Biochemist: The starting design is a nanobody against a DUF6504 domain-containing protein.

Target: MITEIDEPIKVGAVFGADCIGGKKIKPVWFAWKGRQYRIKEVTYTWTNKEGRAVIYYFSVTDSQNLYEIAYNTETMVWRLMAVEVEG

Starting nanobody: EVQLVESGGGLVQAGGSLRLFCAASGFSVRRPPMAWLRQAPGKRREWVAMIFPLGLKFYADSVKDRFTISRDNAKNTVSLQMNSLKPEDTAIYFCAAAEENGEIDEDNFDHWGQGTQVTVSS

How does it sit?

Structural biologist: CDR3 runs along a target strand, its Gly102 and Ile104 making backbone hydrogen bonds in the stretch from Thr43 to Thr45. In CDR2, Phe52 and Phe58 cover the target's Trp46 and Tyr57, while Leu54 nestles among target residues including Ile2, Leu66 and Val83. CDR1 arginines pair with the target's Glu84 and Glu86. Numbering is sequential along each chain, rather than by an antibody scheme. Every structure and effect on binding here comes from computation, not experiment.

Biochemist: Assume Ala98Phe and Ile104Asn go into the nanobody. Is binding predicted to drop?

Structural biologist: Yes, it's predicted to drop, so the starting design remains our baseline. Phe98 reaches the target's Tyr44 and Trp46, but Asn104 gives up isoleucine's packing on those rings and its backbone bond to Thr45. Other CDR3 contacts go too, suggesting a loosened loop.

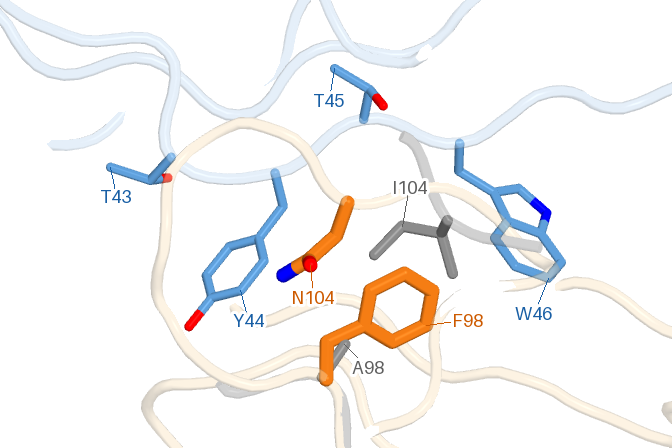
Ile104Asn and Ala98Phe, with the old binder laid onto the new pose: old side chains are gray, new ones orange, and target Thr43, Tyr44, Thr45 and Trp46 blue. These views use one predicted model apiece and draw its polar contacts as dashes; the description keeps to bonds found in a majority of the models.

Biochemist: What's the expected outcome of Phe58Val with Asp105Tyr?

Structural biologist: Likely much impaired relative to the baseline, with no reliable pose. Valine may cover the target's Trp46, Asn48 and Tyr57 poorly, or tyrosine may not fit where Asp105 only grazes Trp46.

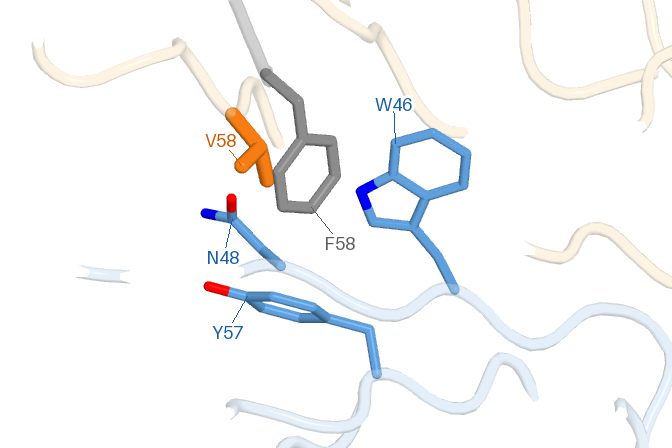
Phe58Val beside target Trp46, Asn48 and Tyr57.

Biochemist: What's the verdict on Leu56Lys with Gly102Ala?

Structural biologist: Unfavorable: far weaker predicted binding. Lysine puts a charge where leucine rests against the target's Tyr57, Glu68 and Met81, and alanine adds a methyl where CDR3 pairs with the target strand. Without a dependable pose, neither can be singled out.

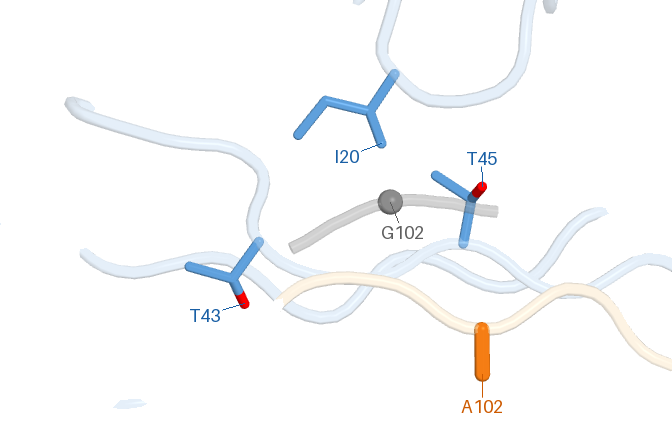
Gly102Ala near target Ile20, Thr43 and Thr45, with the mutant laid onto the earlier pose.

Biochemist: Is the Pro53Arg, Glu100Arg and Asn101Gln mutant worth synthesizing for tighter binding?

Structural biologist: Yes, it's predicted to bind better and becomes the baseline. Position 53 trades proline's contact with target Tyr44 for packing against Leu66 and a salt bridge to Glu84. Arg100 stays peripheral, and Gln101 still meets target Thr43 but lacks the hydrogen bond to Glu41. The salt bridge is a plausible contributor, though it isn't isolated.

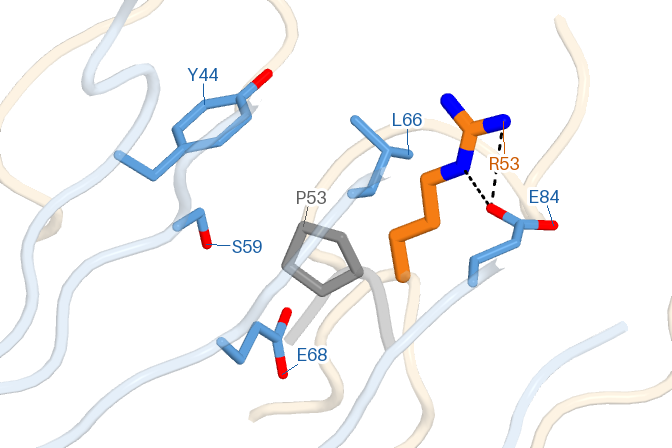
Pro53Arg among target Tyr44, Leu66, Glu68 and Glu84.

Biochemist: Suppose Arg30Ser and Gln101Glu are added. Does predicted binding fall?

Structural biologist: No, it's predicted to stay about level, and the baseline stands. Ser30 loses a salt bridge to target Glu84, and Glu101 brings a like charge near target Glu41. Those apparent costs hardly register, which the contacts don't explain.

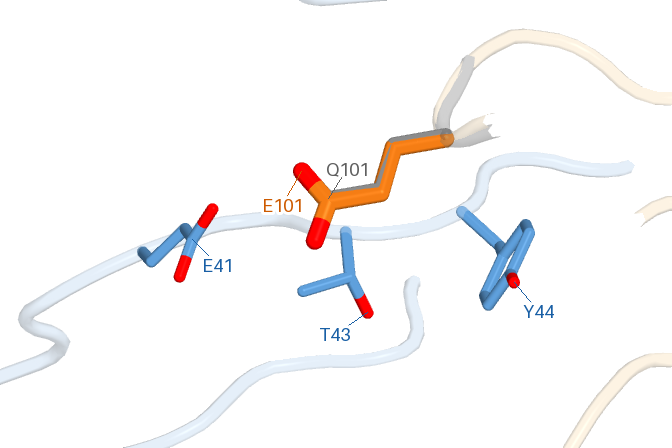
Gln101Glu near target Glu41, Thr43 and Tyr44.

Biochemist: How should Leu56Pro with Glu99Arg compare with the baseline?

Structural biologist: Binding is expected to be impaired. Pro56 still touches the target's Glu68 but no longer Tyr57 or Met81. Arg99 preserves the backbone hydrogen bond to target Tyr44, so the lost packing seems the likelier cause.

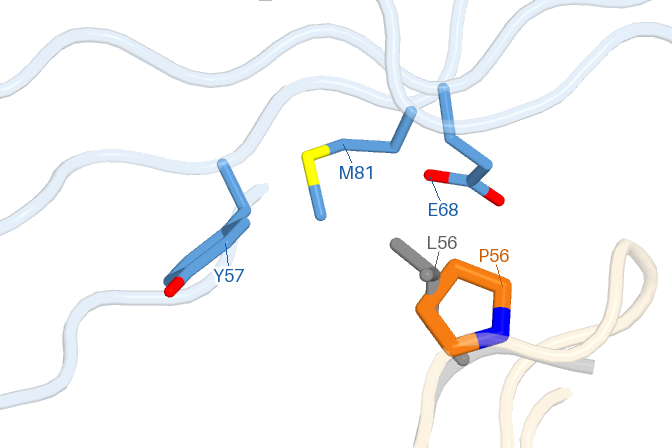
Leu56Pro beside target Tyr57, Glu68 and Met81.

Biochemist: What's the call on Phe52Tyr, Arg53Tyr and Gly102Gln?

Structural biologist: Unfavorable: much weaker modelled binding, and no trustworthy placement. Tyr53 cannot reproduce the salt bridge to target Glu84, Tyr52 adds a hydroxyl to a ring lying against target Trp46, and Gln102 adds bulk at the strand pairing. Any could contribute.

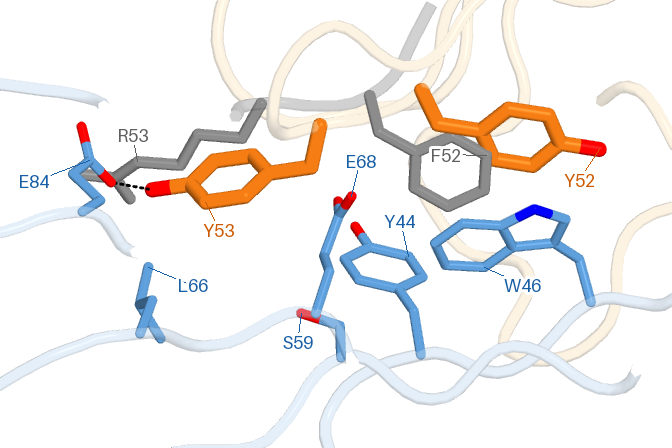
Arg53Tyr and Phe52Tyr with target Tyr44, Trp46, Leu66 and Glu84.

Biochemist: Would Arg53Thr, Leu54Asp and Leu56Arg together be worth making?

Structural biologist: No, that mutant is predicted to bind far worse, and its pose is uncertain. Aspartate puts a negative charge where Leu54 fits among the target's hydrophobic residues, beside its Glu68 and Glu84. That looks costly, but Arg53's salt bridge and Leu56's nonpolar side chain are removed too.

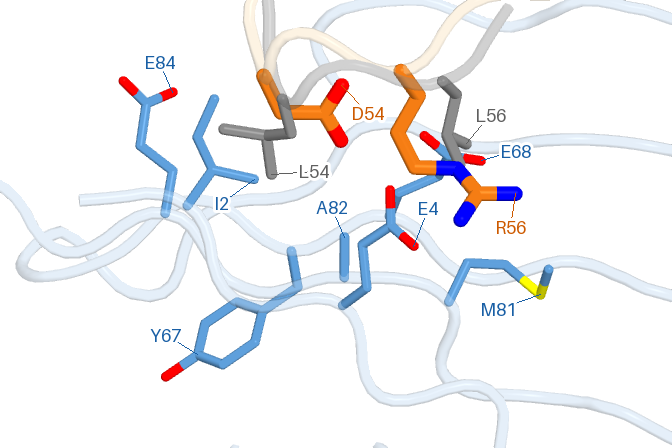
Leu54Asp and Leu56Arg with target Ile2, Tyr67, Glu68, Met81 and Glu84.

Biochemist: Assume Arg53Ser and Gly102Pro are introduced. Is binding expected to weaken?

Structural biologist: No, it's predicted to hold roughly steady, leaving the baseline unchanged. Ser53 loses the bridge to target Glu84, but the binder's Arg31 picks up Glu84 and Glu86, perhaps compensating. Pro102 retains a backbone bond to target Thr45, though not Thr43. Neither replaced residue appears indispensable.

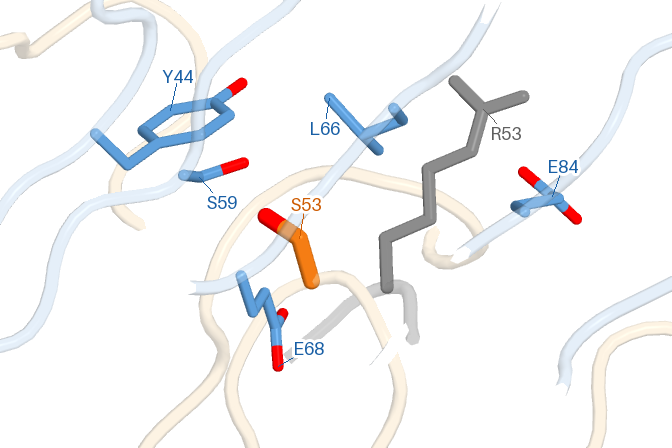
Arg53Ser near target Leu66, Glu68 and Glu84.

Biochemist: Give me the expected result for Leu54Ile with Leu56Asn.

Structural biologist: Likely impaired against the baseline. Ile54 loses the target's Leu66, Val83 and Glu84, suggesting that shape matters as well as hydrophobicity. Asn56 hydrogen-bonds to target Glu68 but abandons Tyr57 and Met81, so packing thins at both positions.

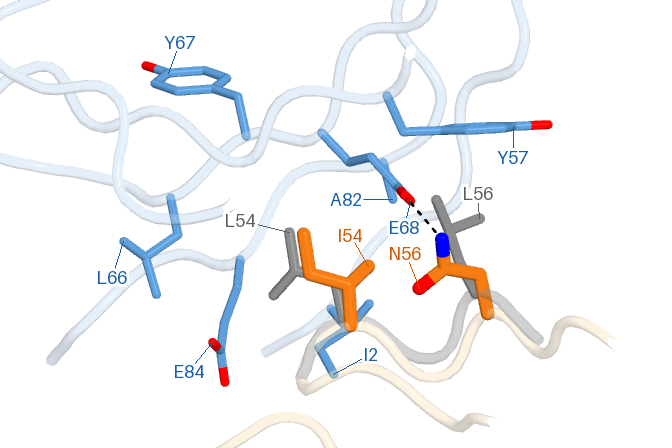
Leu54Ile and Leu56Asn among target Ile2, Tyr57, Leu66 and Glu68.

Biochemist: What's the binding verdict on Pro32Leu with Phe52Ala?

Structural biologist: Favorable: stronger predicted binding, and both substitutions join the baseline. Leu32, like proline, only brushes target Tyr44, and Ala52 still touches target Trp46. The binder's Arg53 gains a backbone hydrogen bond to target Glu68, while its Trp47 leaves target Trp46. Removing the ring may let CDR2 settle better, although Leu32 could act indirectly.

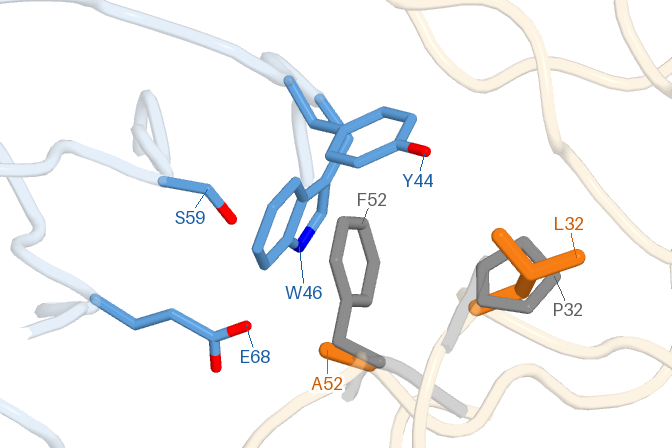
Phe52Ala and Pro32Leu with target Tyr44, Trp46, Ser59 and Glu68.

Biochemist: If I want tighter binding, is Leu56Thr with Phe58Thr worth synthesizing?

Structural biologist: Yes, the prediction improves, and this becomes the baseline. Thr56 keeps the packing on target Tyr57 and Met81 and adds side-chain and backbone hydrogen bonds to Glu68. Thr58 releases target Trp46 but retains Asn48 and Tyr57. The binder's Tyr59, Asp61 and Lys64 now bond to the target's Asn48, Gly51 and Glu50, respectively, perhaps because smaller side chains allow a closer approach.

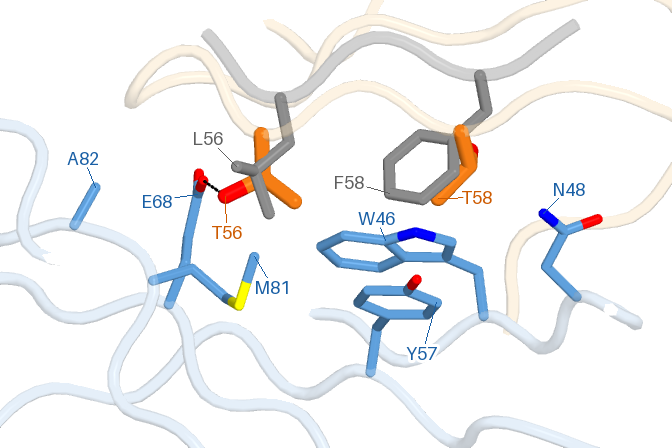
Leu56Thr and Phe58Thr against target Trp46, Asn48, Tyr57, Glu68 and Met81.

Biochemist: Suppose Arg53Tyr, Leu54Tyr and Tyr59Glu go in. Is a drop predicted?

Structural biologist: Yes, a large one, and no convincing pose emerges. Tyr53 removes the charge that pairs with target Glu84, and Tyr54 may be too big for leucine's niche. Tyr59 bonds to target Asn48 through its backbone, so glutamate's effect is harder to judge.

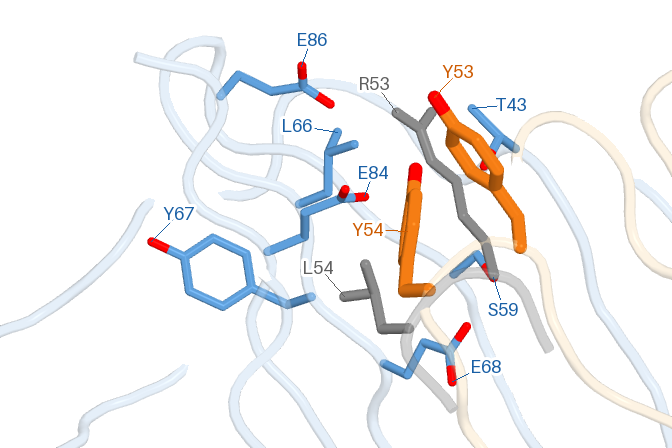
Leu54Tyr and Arg53Tyr near target Leu66, Tyr67, Glu68 and Glu84.

Biochemist: What outcome do you expect from Thr56Met with Glu103Phe?

Structural biologist: Predicted binding falls far below the baseline. Met56 touches more of the target but lacks threonine's side-chain bond to Glu68. Phe103 lies along the target strand, giving up a salt bridge to Lys23 and a hydrogen bond to Thr45. Extra packing apparently doesn't replace those polar interactions.

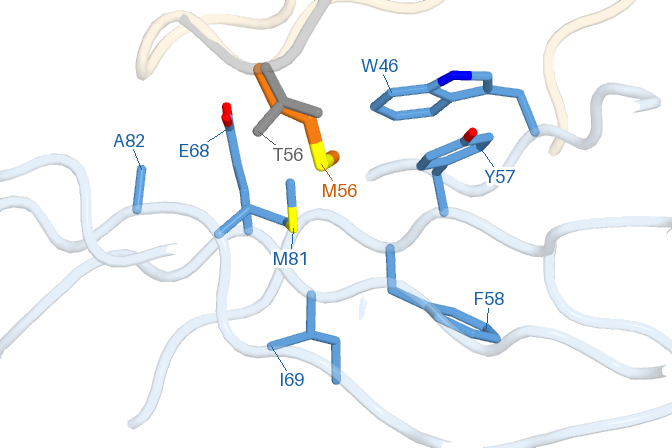
Thr56Met among target Trp46, Tyr57, Glu68 and Met81.

Biochemist: And the verdict on Ala52Met, Thr58Phe and Gln101Arg?

Structural biologist: Unfavorable: far weaker computed binding. Phe58 regains target Trp46 and Arg101 bridges to target Glu41, but Met52 makes only glancing contacts, and the binder's Arg53 and Thr56 lose their backbone bonds to target Glu68. Renewed bulk may be pushing CDR2 out of place.

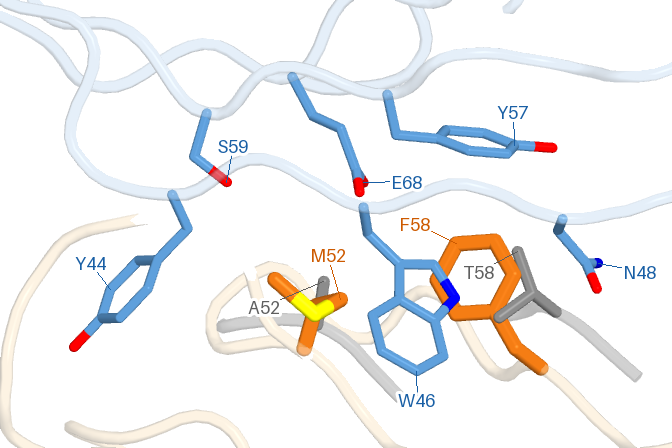
Thr58Phe and Ala52Met with target Tyr44, Trp46, Asn48, Tyr57 and Glu68.

Biochemist: Does the Thr58Phe, Arg100Lys and Gln101Lys mutant merit synthesis?

Structural biologist: No, it's expected to bind far worse. Lys100 remains peripheral and Lys101 pairs with target Glu41. However, the binder's Thr56 loses target Met81 and its backbone bond to Glu68, and Tyr59 loses target Asn48. Phe58 is again suspect, although both mutants restoring it also make position 101 positive.

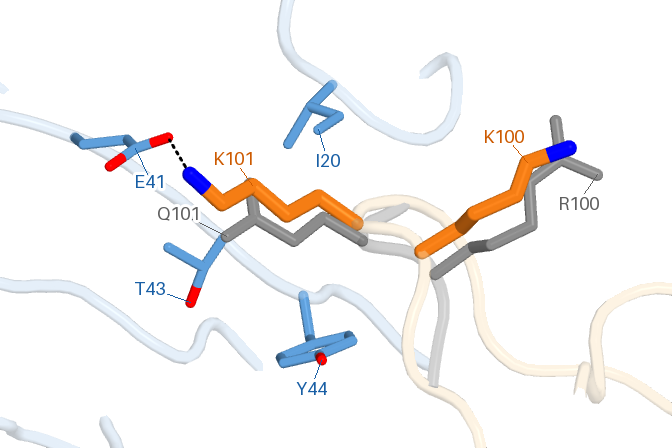
Gln101Lys and Arg100Lys near target Ile20, Glu41, Thr43 and Tyr44.

Biochemist: Assume Arg100Ala and Ile104Val are introduced. Does modelled binding drop?

Structural biologist: No, it's predicted to stay about the same, so the baseline holds. Val104 loses target Trp46 but keeps Tyr44 and the backbone pairing with Thr45, while Ala100 settles against Tyr44. Gains and losses elsewhere may balance out.

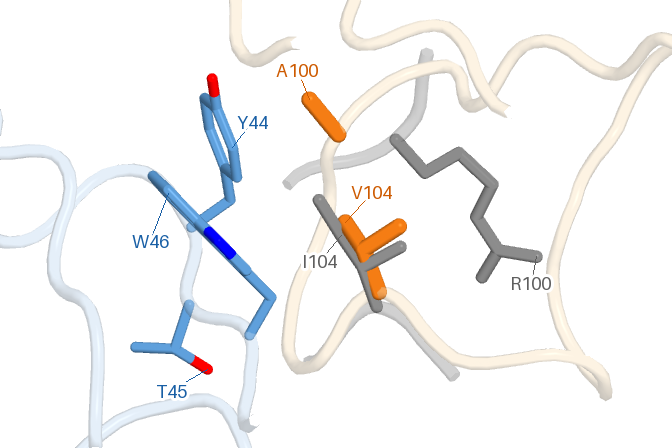
Ile104Val and Arg100Ala beside target Tyr44, Thr45 and Trp46.

Biochemist: How is Thr56Glu with Glu99Ile expected to fare against the baseline?

Structural biologist: Likely much impaired. Ile99 keeps the backbone bond to target Tyr44, but Glu56 loses threonine's bonds to target Glu68, plausibly through charge repulsion. The binder's Arg53 also loses its bridge to target Glu84, suggesting that the disturbance spreads along CDR2.

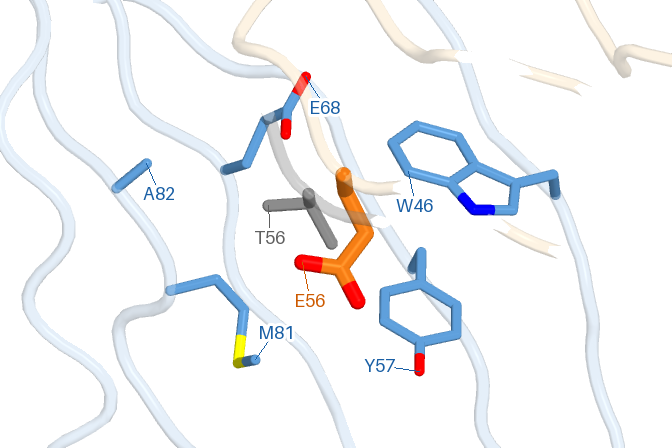
Thr56Glu with target Trp46, Tyr57, Glu68 and Met81.

Biochemist: Which design is best overall?

Structural biologist: The one carrying Pro32Leu, Phe52Ala, Pro53Arg, Leu56Thr, Phe58Thr, Glu100Arg and Asn101Gln. It's predicted to bind far better than the start, with a confidently modelled interface.

Its sequence: EVQLVESGGGLVQAGGSLRLFCAASGFSVRRLPMAWLRQAPGKRREWVAMIARLGTKTYADSVKDRFTISRDNAKNTVSLQMNSLKPEDTAIYFCAAAERQGEIDEDNFDHWGQGTQVTVSS

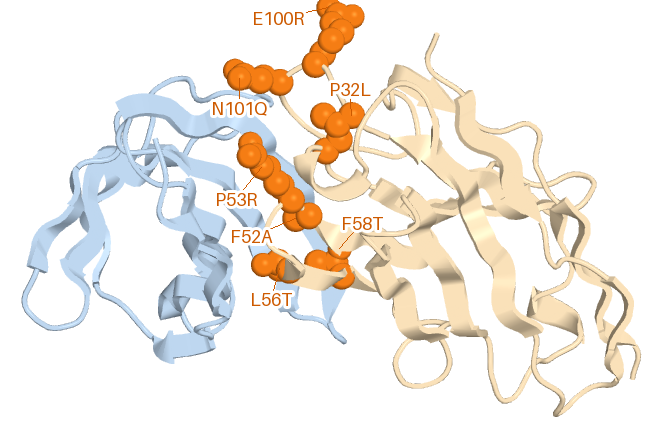
The whole final complex, with the target pale blue, the binder pale orange and side chains that differ from the start as orange spheres.

Biochemist: So what does this target want from a binder?

Structural biologist: The predictions favor a compact CDR2: leucine at 54 to fit the target's hydrophobic niche, threonine at 56 to combine packing with hydrogen bonds to target Glu68, and small side chains at 52 and 58. Arginine at 53 suits target Glu84, though serine is tolerated in one combination. In CDR3, they favor backbone pairing with the target's Thr43 to Thr45 stretch, glutamate at 103 facing target Lys23, and isoleucine or valine at 104.

Because the substitutions come in groups, these preferences are inferences. On that footing, the predictions argue against changing the shape or charge of the binder's Leu54, putting charge or proline at 56, restoring bulk at 52 and 58, or trading well-placed polar bonds for more hydrophobic contact.